# A nanobody against methionine–tRNA ligase

The surface of methionine–tRNA ligase covered by this nanobody consisted of several strand segments, a short helix and neighbouring loops. Leucine, valine and proline offered nonpolar footing among exposed glutamates and lysines. The target sequence may represent only one domain of the enzyme.

Target: MEEKALIGIEDFLKVDLRVAKVLSAERVEGSEKLLKLTLSLGDEERTVVAGIAKYYTPEELVGKKIVIVANLKPRKIFGIESQGMILAASDGENLSVIVPDRDVKEGAKLS

Starting nanobody: QVQLVESGGGLVQAGGSLRLSCAASGSIDIILAAGWYRQAPGKQRELVATIFYDGDLLYADSVKGRFTISRDNAKNTVYLQMNSLKPEDTAVYYCRHFIKVRKESHDYWGQGTQVTVSS

This is the structural model for those sequences.
Amino acid sequence: MEEKALIGIEDFLKVDLRVAKVLSAERVEGSEKLLKLTLSLGDEERTVVAGIAKYYTPEELVGKKIVIVANLKPRKIFGIESQGMILAASDGENLSVIVPDRDVKEGAKLS
Amino acid sequence: QVQLVESGGGLVQAGGSLRLSCAASGSIDIILAAGWYRQAPGKQRELVATIFYDGDLLYADSVKGRFTISRDNAKNTVYLQMNSLKPEDTAVYYCRHFIKVRKESHDYWGQGTQVTVSS
């Protein structure tokens, strides 16, 4: 098991973590694992492709506030430009998206 | 097939009001989200307002306090009341609904209605 080195707070602050509200979630044609999420950060929208289709339906995601990494370089996944990455916790059996415990405005920064 | 029919756009002087309507018809199981986007010339389409199935509301900061989204579930119709209109609100307004039909959910878009606010 690899032990990771400690980091300073300045390294953590390089990652732009934001609360985003799910506006829509569609299954990606040709994939059983991918959902195309349209997310609101309040003042902008993002498209993010996420491998959570086996754990979540579009219906239970729409309207949910989730946490994303907002400053990843875009990449194409199944022909779709993905502009971020959702945070999810996995314990091997279950996968859970990360949500605010109490209500906060979409676009809120994590620290 | 699902169809969205928009109405209510037009020309209005600054400070005036307009009400947009969007009626959804066809084979619909659940409307999960319904709302409005707008696109001004040379700009990207932006969210204006959305109402979610559970009644939660989302407004763009630029329209808060001036625009009100509402719905009539019996008619599958969403409304956007636009008050205190500004020239900056000039755009094509698109109705957007996220709708479940059978086992699949998709976004559906209207054809757009022009709103022009003269100074």

None of these binders was made or assayed; all structures and binding effects were computed. Numbering runs sequentially along each chain and follows no antibody scheme. Every mutation was in the nanobody, and each mutant was compared with the template, the best design up to that point.

At the outset, the nanobody's CDR1 lay against the target's Glu59, CDR2 against Lys21, Val62 and Gly63, and CDR3 along the strand from Leu23 to Glu26. Framework residues Tyr37 and Leu47 reached the target's Glu45 and Leu23, respectively.

## Leu32→Glu and Phe98→Leu

Against the target, Leu32→Glu with Phe98→Leu made for a far worse predicted binder. Leu32 in CDR1 had rested on the target's Glu59, and Phe98 in CDR3 had covered its Ser24, Ala25 and Val62. The mutant could not be placed reliably. Repulsion between glutamates and the loss of the broad ring were both plausible causes. The starting design remained the template.

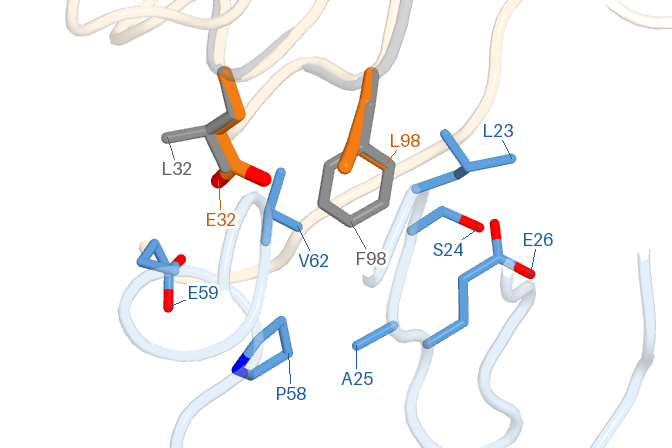
Leu32→Glu and Phe98→Leu laid onto the template's pose, with old side chains gray, new ones orange and target residues, including Ser24, Glu59 and Val62, blue. Only one of the repeated predictions is pictured each time, with dashes for its possible hydrogen bonds; the text counts only contacts that most of the models share.

## Arg102→Gly

Under Arg102→Gly, the modelled interface became stronger. Neither residue at this CDR3 position kept steady contact with the target, but the nanobody's His106 gained a hydrogen bond to the target's Glu26. Glycine permits backbone angles that other residues resist, so the loop may have settled more comfortably. This mutant became the template.

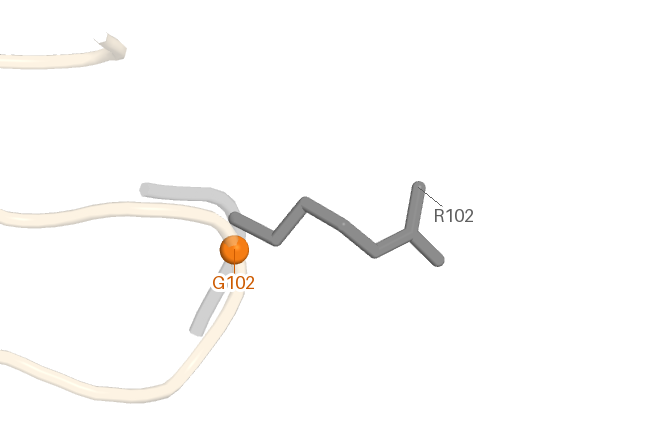
Arg102→Gly, with no target residue near enough to be drawn.

## Ile30→Leu and Ser105→Val

The mutant carrying Ile30→Leu and Ser105→Val was predicted to bind less tightly than the template. In CDR1, Leu30 grazed the target's Glu59, where isoleucine had made no steady contact. In CDR3, Ser105 had only brushed Ala25, Glu26 and Pro58 of the target, whereas valine sat against the latter two.

The nanobody's Arg96 gained a salt bridge to the target's Glu45 but lost its hold on Leu23, and its Phe98 left the target's Ala25. These losses may have outweighed the gains, and neither mutation was kept.

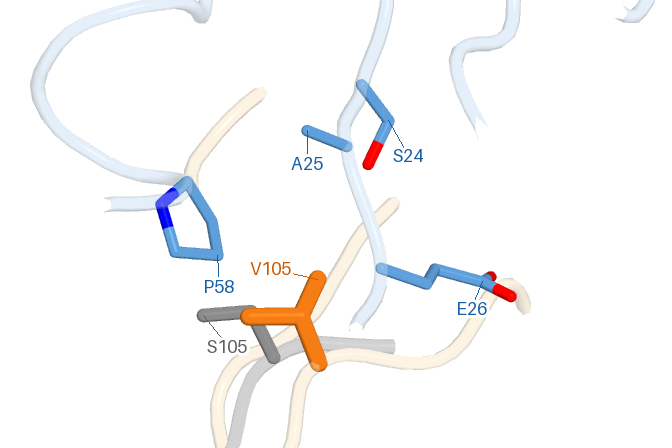
Ser105→Val beside the target's Ser24, Ala25, Glu26 and Pro58.

## Tyr53→His and Ser105→Val

According to the model, Tyr53→His with Ser105→Val likely diminished binding severely. Tyr53 in CDR2 had no lasting target contact, and Ser105 only light ones. No dependable complex emerged, and the old contacts did not explain why. The template stood, although valine at 105 had now appeared in two weaker mutants.

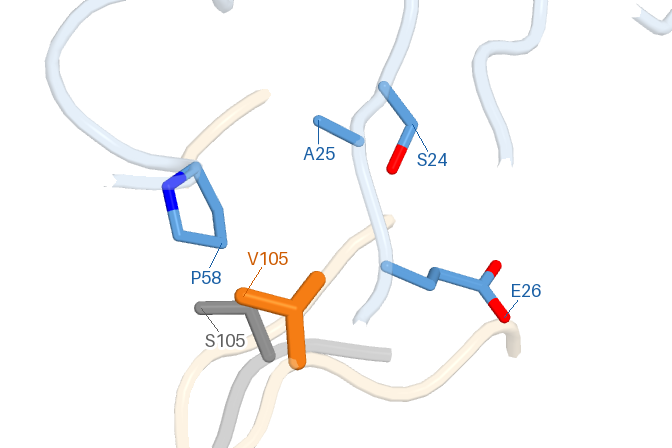
Ser105→Val near the target's Glu26 and Pro58.

## Leu32→Ile and Phe98→Leu

Leu32→Ile with Phe98→Leu made for a far worse predicted binder, with no trustworthy binding position, and was discarded. Isoleucine brought no charge to the target's Glu59, so repulsion could not explain both mutants at position 32. Their shared Leu98 may have covered the target's Ser24, Ala25 and Val62 poorly, but each had also lost Leu32, leaving the cause unresolved.

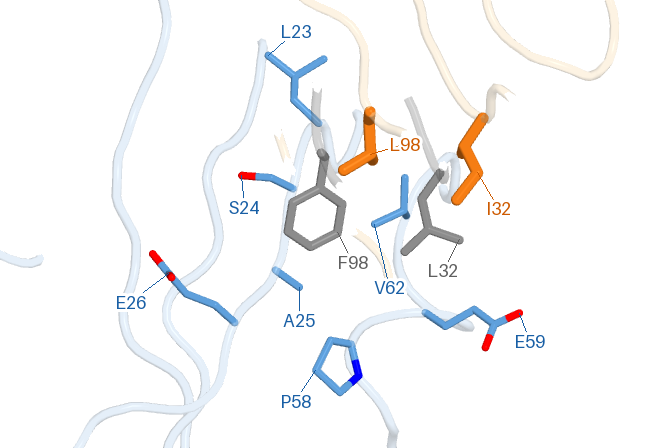
Leu32→Ile and Phe98→Leu near the target's Ser24, Ala25, Glu59 and Val62.

## Ser105→Val

Under Ser105→Val alone, the modelled interface became much weaker. The light touch of serine on the target's Ala25, Glu26 and Pro58 gave way to an uncertain placement of the whole nanobody. Valine is bulkier and lacks a hydroxyl, and this template's CDR3 apparently could not accommodate it. Serine stayed.

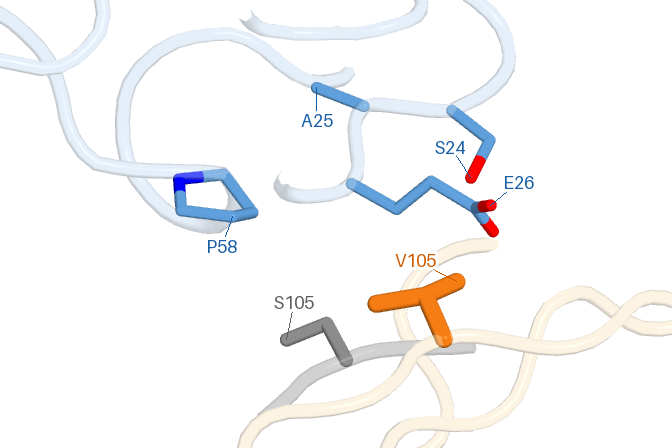
Ser105→Val facing the target's Ala25, Glu26 and Pro58.

## Lys100→Thr

The Lys100→Thr mutant was predicted to bind far less tightly than the template. Lys100 in CDR3 had lain along the target's Glu59 and formed a salt bridge with it. Threonine has neither the reach nor the charge to do so, which probably explained why the mutant found no settled position. Lysine was retained.

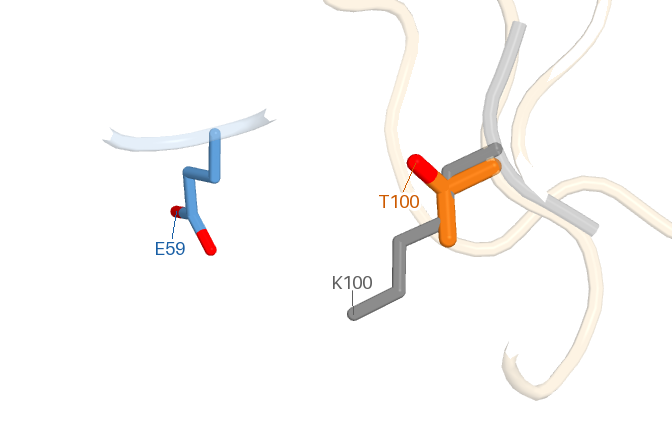
Lys100→Thr opposite the target's Glu59.

## Phe52→Trp and His106→Arg

By the model's account, Phe52→Trp with His106→Arg likely reduced binding sharply. Phe52 in CDR2 had fitted against the target's Lys21, Val62 and Gly63, while His106 in CDR3 hydrogen-bonded to its Glu26. The mutant yielded no credible complex and was dropped. Arginine should suit a nearby glutamate in charge, so crowding by the larger tryptophan ring was a reasonable but unproven suspect.

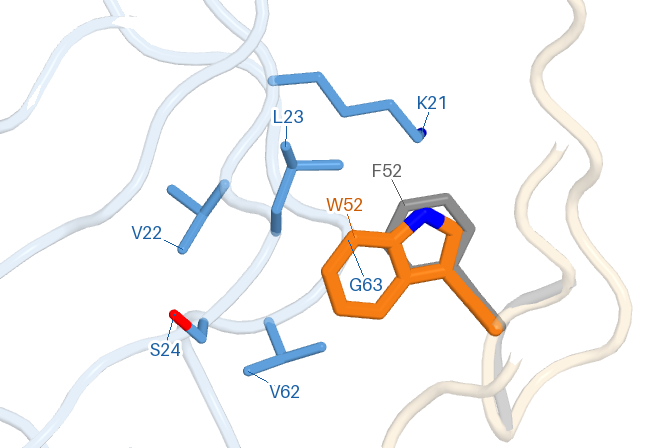
Phe52→Trp laid onto the template's pose, near the target's Lys21, Leu23, Val62 and Gly63.

## Phe98→Asn and Ser105→Val

Against the target, Phe98→Asn with Ser105→Val made for a better predicted binder. Asn98 kept phenylalanine's contact with the target's Ser24 and hydrogen-bonded to the backbone of Ala25, while Val105 settled on the target's Pro58. The nanobody's Leu32 took up the contact with Val62 that Phe98 had made, and its Arg96 exchanged packing against Leu23 for a hydrogen bond to Ser24.

Val105 alone had been strongly unfavourable on the same template, so Asn98 made the difference in its presence. The small amide may have left room for valine while pairing with the strand backbone, which neither phenylalanine nor leucine side chains can do. Both mutations entered the template.

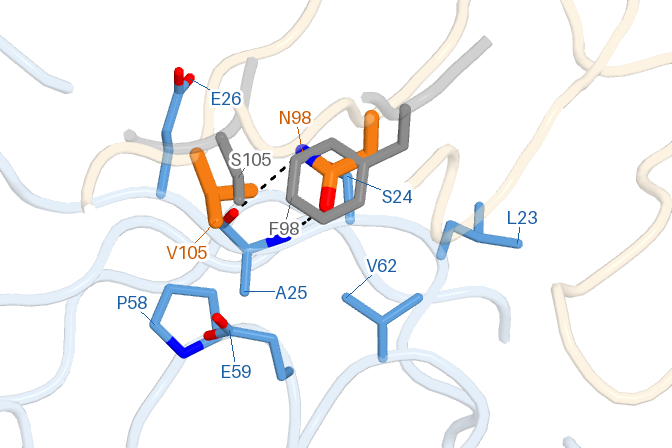
Phe98→Asn and Ser105→Val near the target's Ser24, Ala25, Pro58 and Val62.

## Ile30→Leu

Under Ile30→Leu, the modelled interface became neither appreciably stronger nor weaker. Leucine again skimmed the target's Glu59, and the nanobody's Leu32 gained contact with the target's Pro58. An exchange of similar nonpolar side chains at the rim seemingly mattered little, and Ile30 stayed.

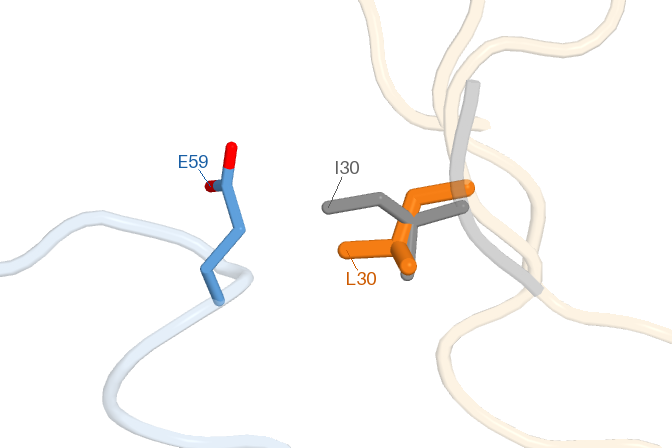
Ile30→Leu beside the target's Glu59.

## His106→Asn and Asp107→Asn

The mutant with His106→Asn and Asp107→Asn was predicted to bind much less tightly than the template. His106 had hydrogen-bonded to the target's Glu26. Asp107, also in CDR3, had bonded to the target's Ser24 and, through a backbone interaction, to Glu26, despite their like charges. Removing that repulsion might have helped, but the mutant had no reliable placement, perhaps because neighbouring polar contacts were disturbed together. It was set aside.

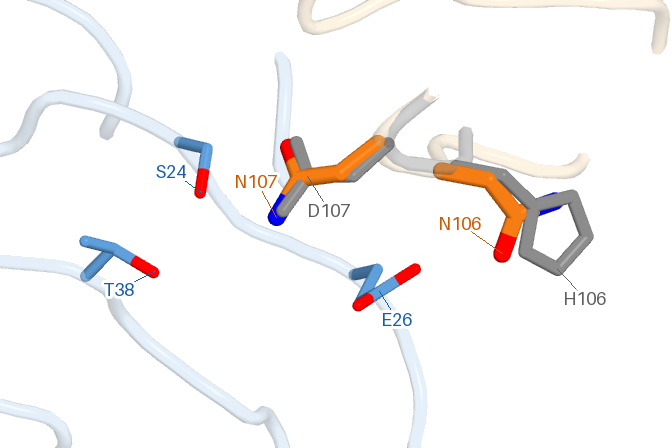
His106→Asn and Asp107→Asn laid onto the template's pose, near the target's Ser24, Glu26 and Thr38.

## Ala33→Val and Arg96→Leu

The model indicated that Ala33→Val with Arg96→Leu likely weakened binding greatly. Ala33 in CDR1 had lightly touched the target's Leu23 and Val62. Arg96 in CDR3 had hydrogen-bonded to the target's Ser24 and Thr38 and formed a salt bridge with Glu45. No convincing complex remained, and the template was unchanged. Leucine could replace none of those polar bonds, though crowding by Val33 may also have contributed.

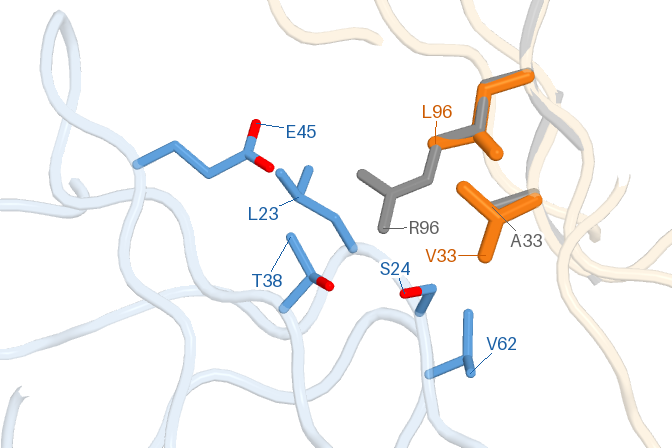
Ala33→Val and Arg96→Leu laid onto the template's pose, near the target's Leu23, Thr38, Glu45 and Val62.

## Tyr53→His and His106→Lys

Tyr53→His with His106→Lys made for a better predicted binder. Position 53 made no steady target contact before or after, and Lys106 merely grazed the target's Glu26, to which histidine had hydrogen-bonded. The contacts thus did not explain the gain. A positive charge near this acidic patch may have helped, but neither mutation was isolated. Both were carried into the template.

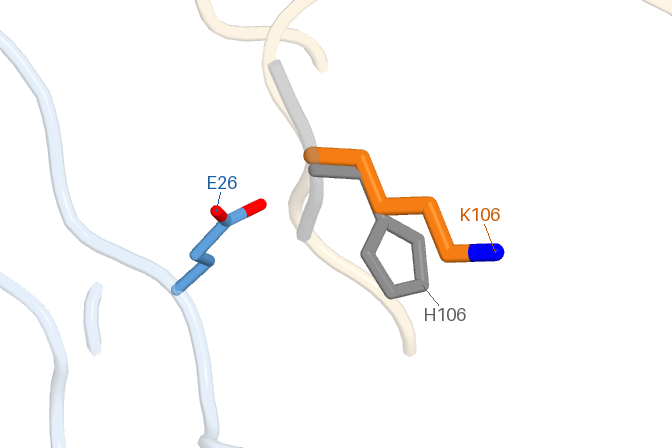
His106→Lys beside the target's Glu26.

## Phe52→Tyr and Asp107→Ser

Under Phe52→Tyr and Asp107→Ser, the modelled interface became far weaker, and the nanobody's position was no longer well defined. Phe52 had nestled among the target's Lys21, Leu23, Val62 and Gly63, and Asp107 had hydrogen-bonded to its Ser24. As with tryptophan, an enlarged and more polar ring may have fitted badly, though the shorter serine could also have been responsible. Neither was adopted.

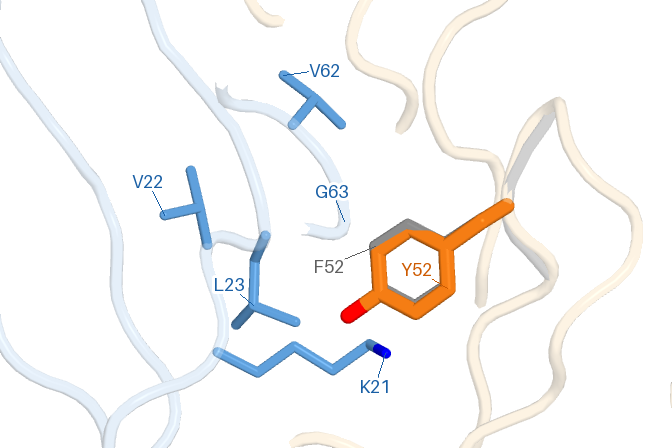
Phe52→Tyr laid onto the template's pose, near the target's Lys21, Leu23, Val62 and Gly63.

## Lys100→Thr

On this later template, the Lys100→Thr mutant was again predicted to bind less tightly, though the loss was less severe. Threonine made no steady target contact, forfeiting both the packing and the salt bridge with Glu59. New contacts from the nanobody's Leu32 to Pro58 and from its Lys106 to Glu26 apparently did not compensate. Lys100 stayed.

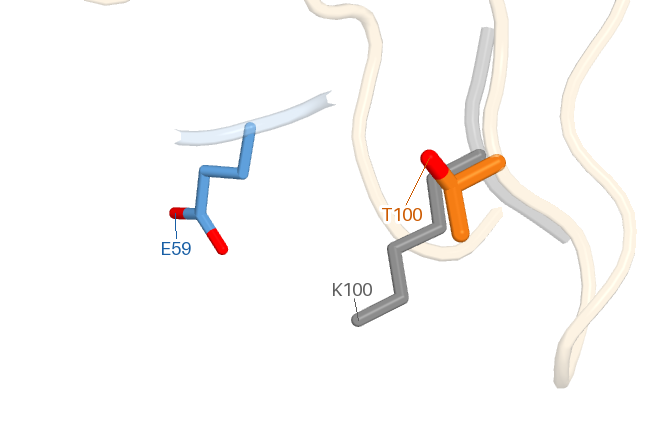
Lys100→Thr near the target's Glu59.

## Ile30→Leu and Asp107→Asn

From what the model showed, Ile30→Leu with Asp107→Asn likely had little effect on binding. Leu30 brushed the target's Glu59. Asn107 kept the hydrogen bond to the target's Ser24 and replaced the like-charge encounter with Glu26 by hydrogen bonds and packing. The nanobody's Val105 gained a backbone bond to the target's Arg27, while its Leu58 lost contact with the target's Glu106.

Better local chemistry therefore brought no net advantage, and the template stood. Asn107 was nevertheless tolerated here, suggesting that its earlier poor showing depended on Asn106 or on the older template.

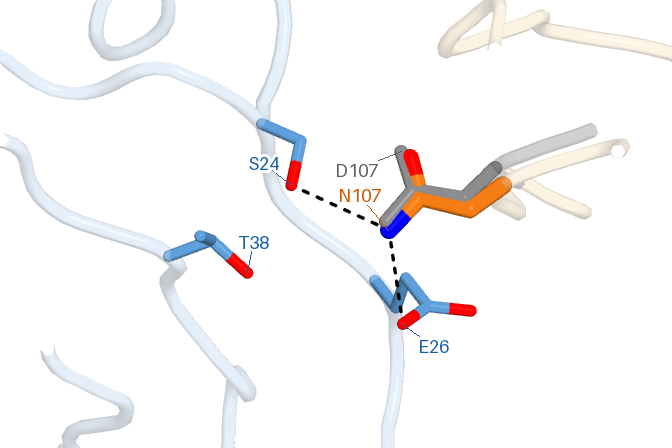
Asp107→Asn near the target's Ser24, Glu26 and Thr38.

## Leu32→Phe and Leu58→Lys

Against the target, Leu32→Phe with Leu58→Lys made for a far worse predicted binder. Leu32 had spanned the target's Glu59 and Val62, and Leu58 in CDR2 had lain against its Lys21 and Glu106. The mutant could not be positioned with any assurance and was not kept. The phenyl ring may have been the wrong shape, or the new lysine may have been repelled by Lys21 despite the nearby glutamate.

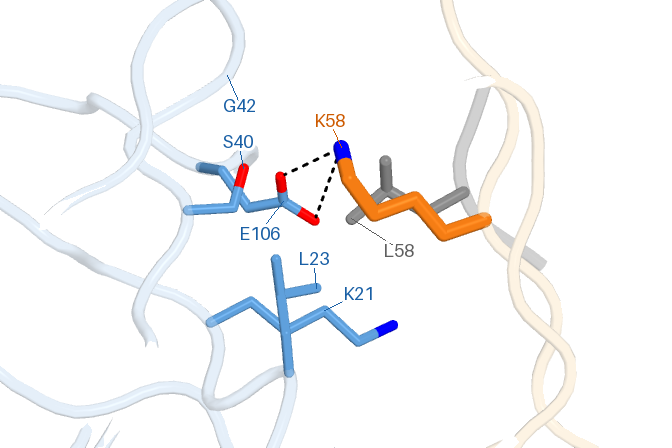
Leu58→Lys near the target's Lys21, Leu23 and Glu106.

## What the predictions favoured

The best design carried Tyr53→His, Phe98→Asn, Arg102→Gly, Ser105→Val and His106→Lys. It was predicted to bind far better than the starting nanobody, with moderate confidence in the modelled interface.

Final nanobody: QVQLVESGGGLVQAGGSLRLSCAASGSIDIILAAGWYRQAPGKQRELVATIFHDGDLLYADSVKGRFTISRDNAKNTVYLQMNSLKPEDTAVYYCRHNIKVGKEVKDYWGQGTQVTVSS

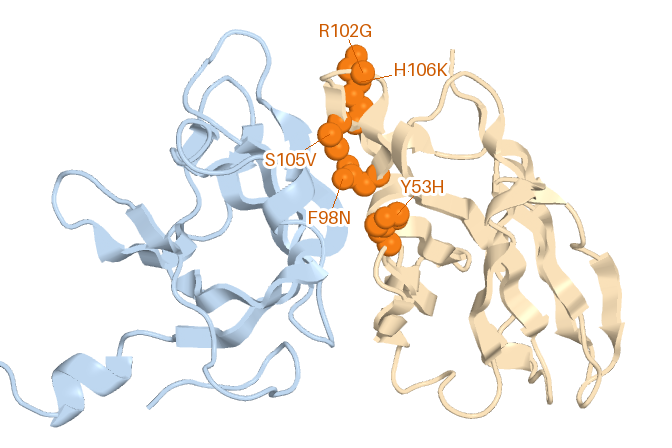
The whole final complex, with the target pale blue, the nanobody pale orange and side chains that differ from the start as orange spheres.

The predictions favoured nonpolar side chains of well-matched size over the target's Leu23, Val62 and neighbours, supplied by the nanobody's Leu32, Leu47, Phe52 and Leu58. Every mutant altering position 32, 52 or 58 fared badly, although always with a second mutation present.

Around these lay complementary charges: the nanobody's Lys100 for the target's Glu59, its Arg96 and hydrogen-bonding Tyr37 for Glu45, and its Asp56 for Lys21. The evidence for a long, positive side chain was clearest at position 100. Along the target's Ser24 and Ala25, the predictions favoured small hydrogen-bonding residues, Asn98 and either Asp or Asn at 107, with Val105 against the target's Pro58. Away from steady contact they favoured Gly102 and, as a pair, His53 and Lys106.

The changes to avoid, on these predictions, were shortening and neutralizing Lys100, introducing Val105 while Phe98 remained and, less certainly, enlarging Phe52, replacing Leu32, placing leucine at 98 or stripping Arg96 of its polar group.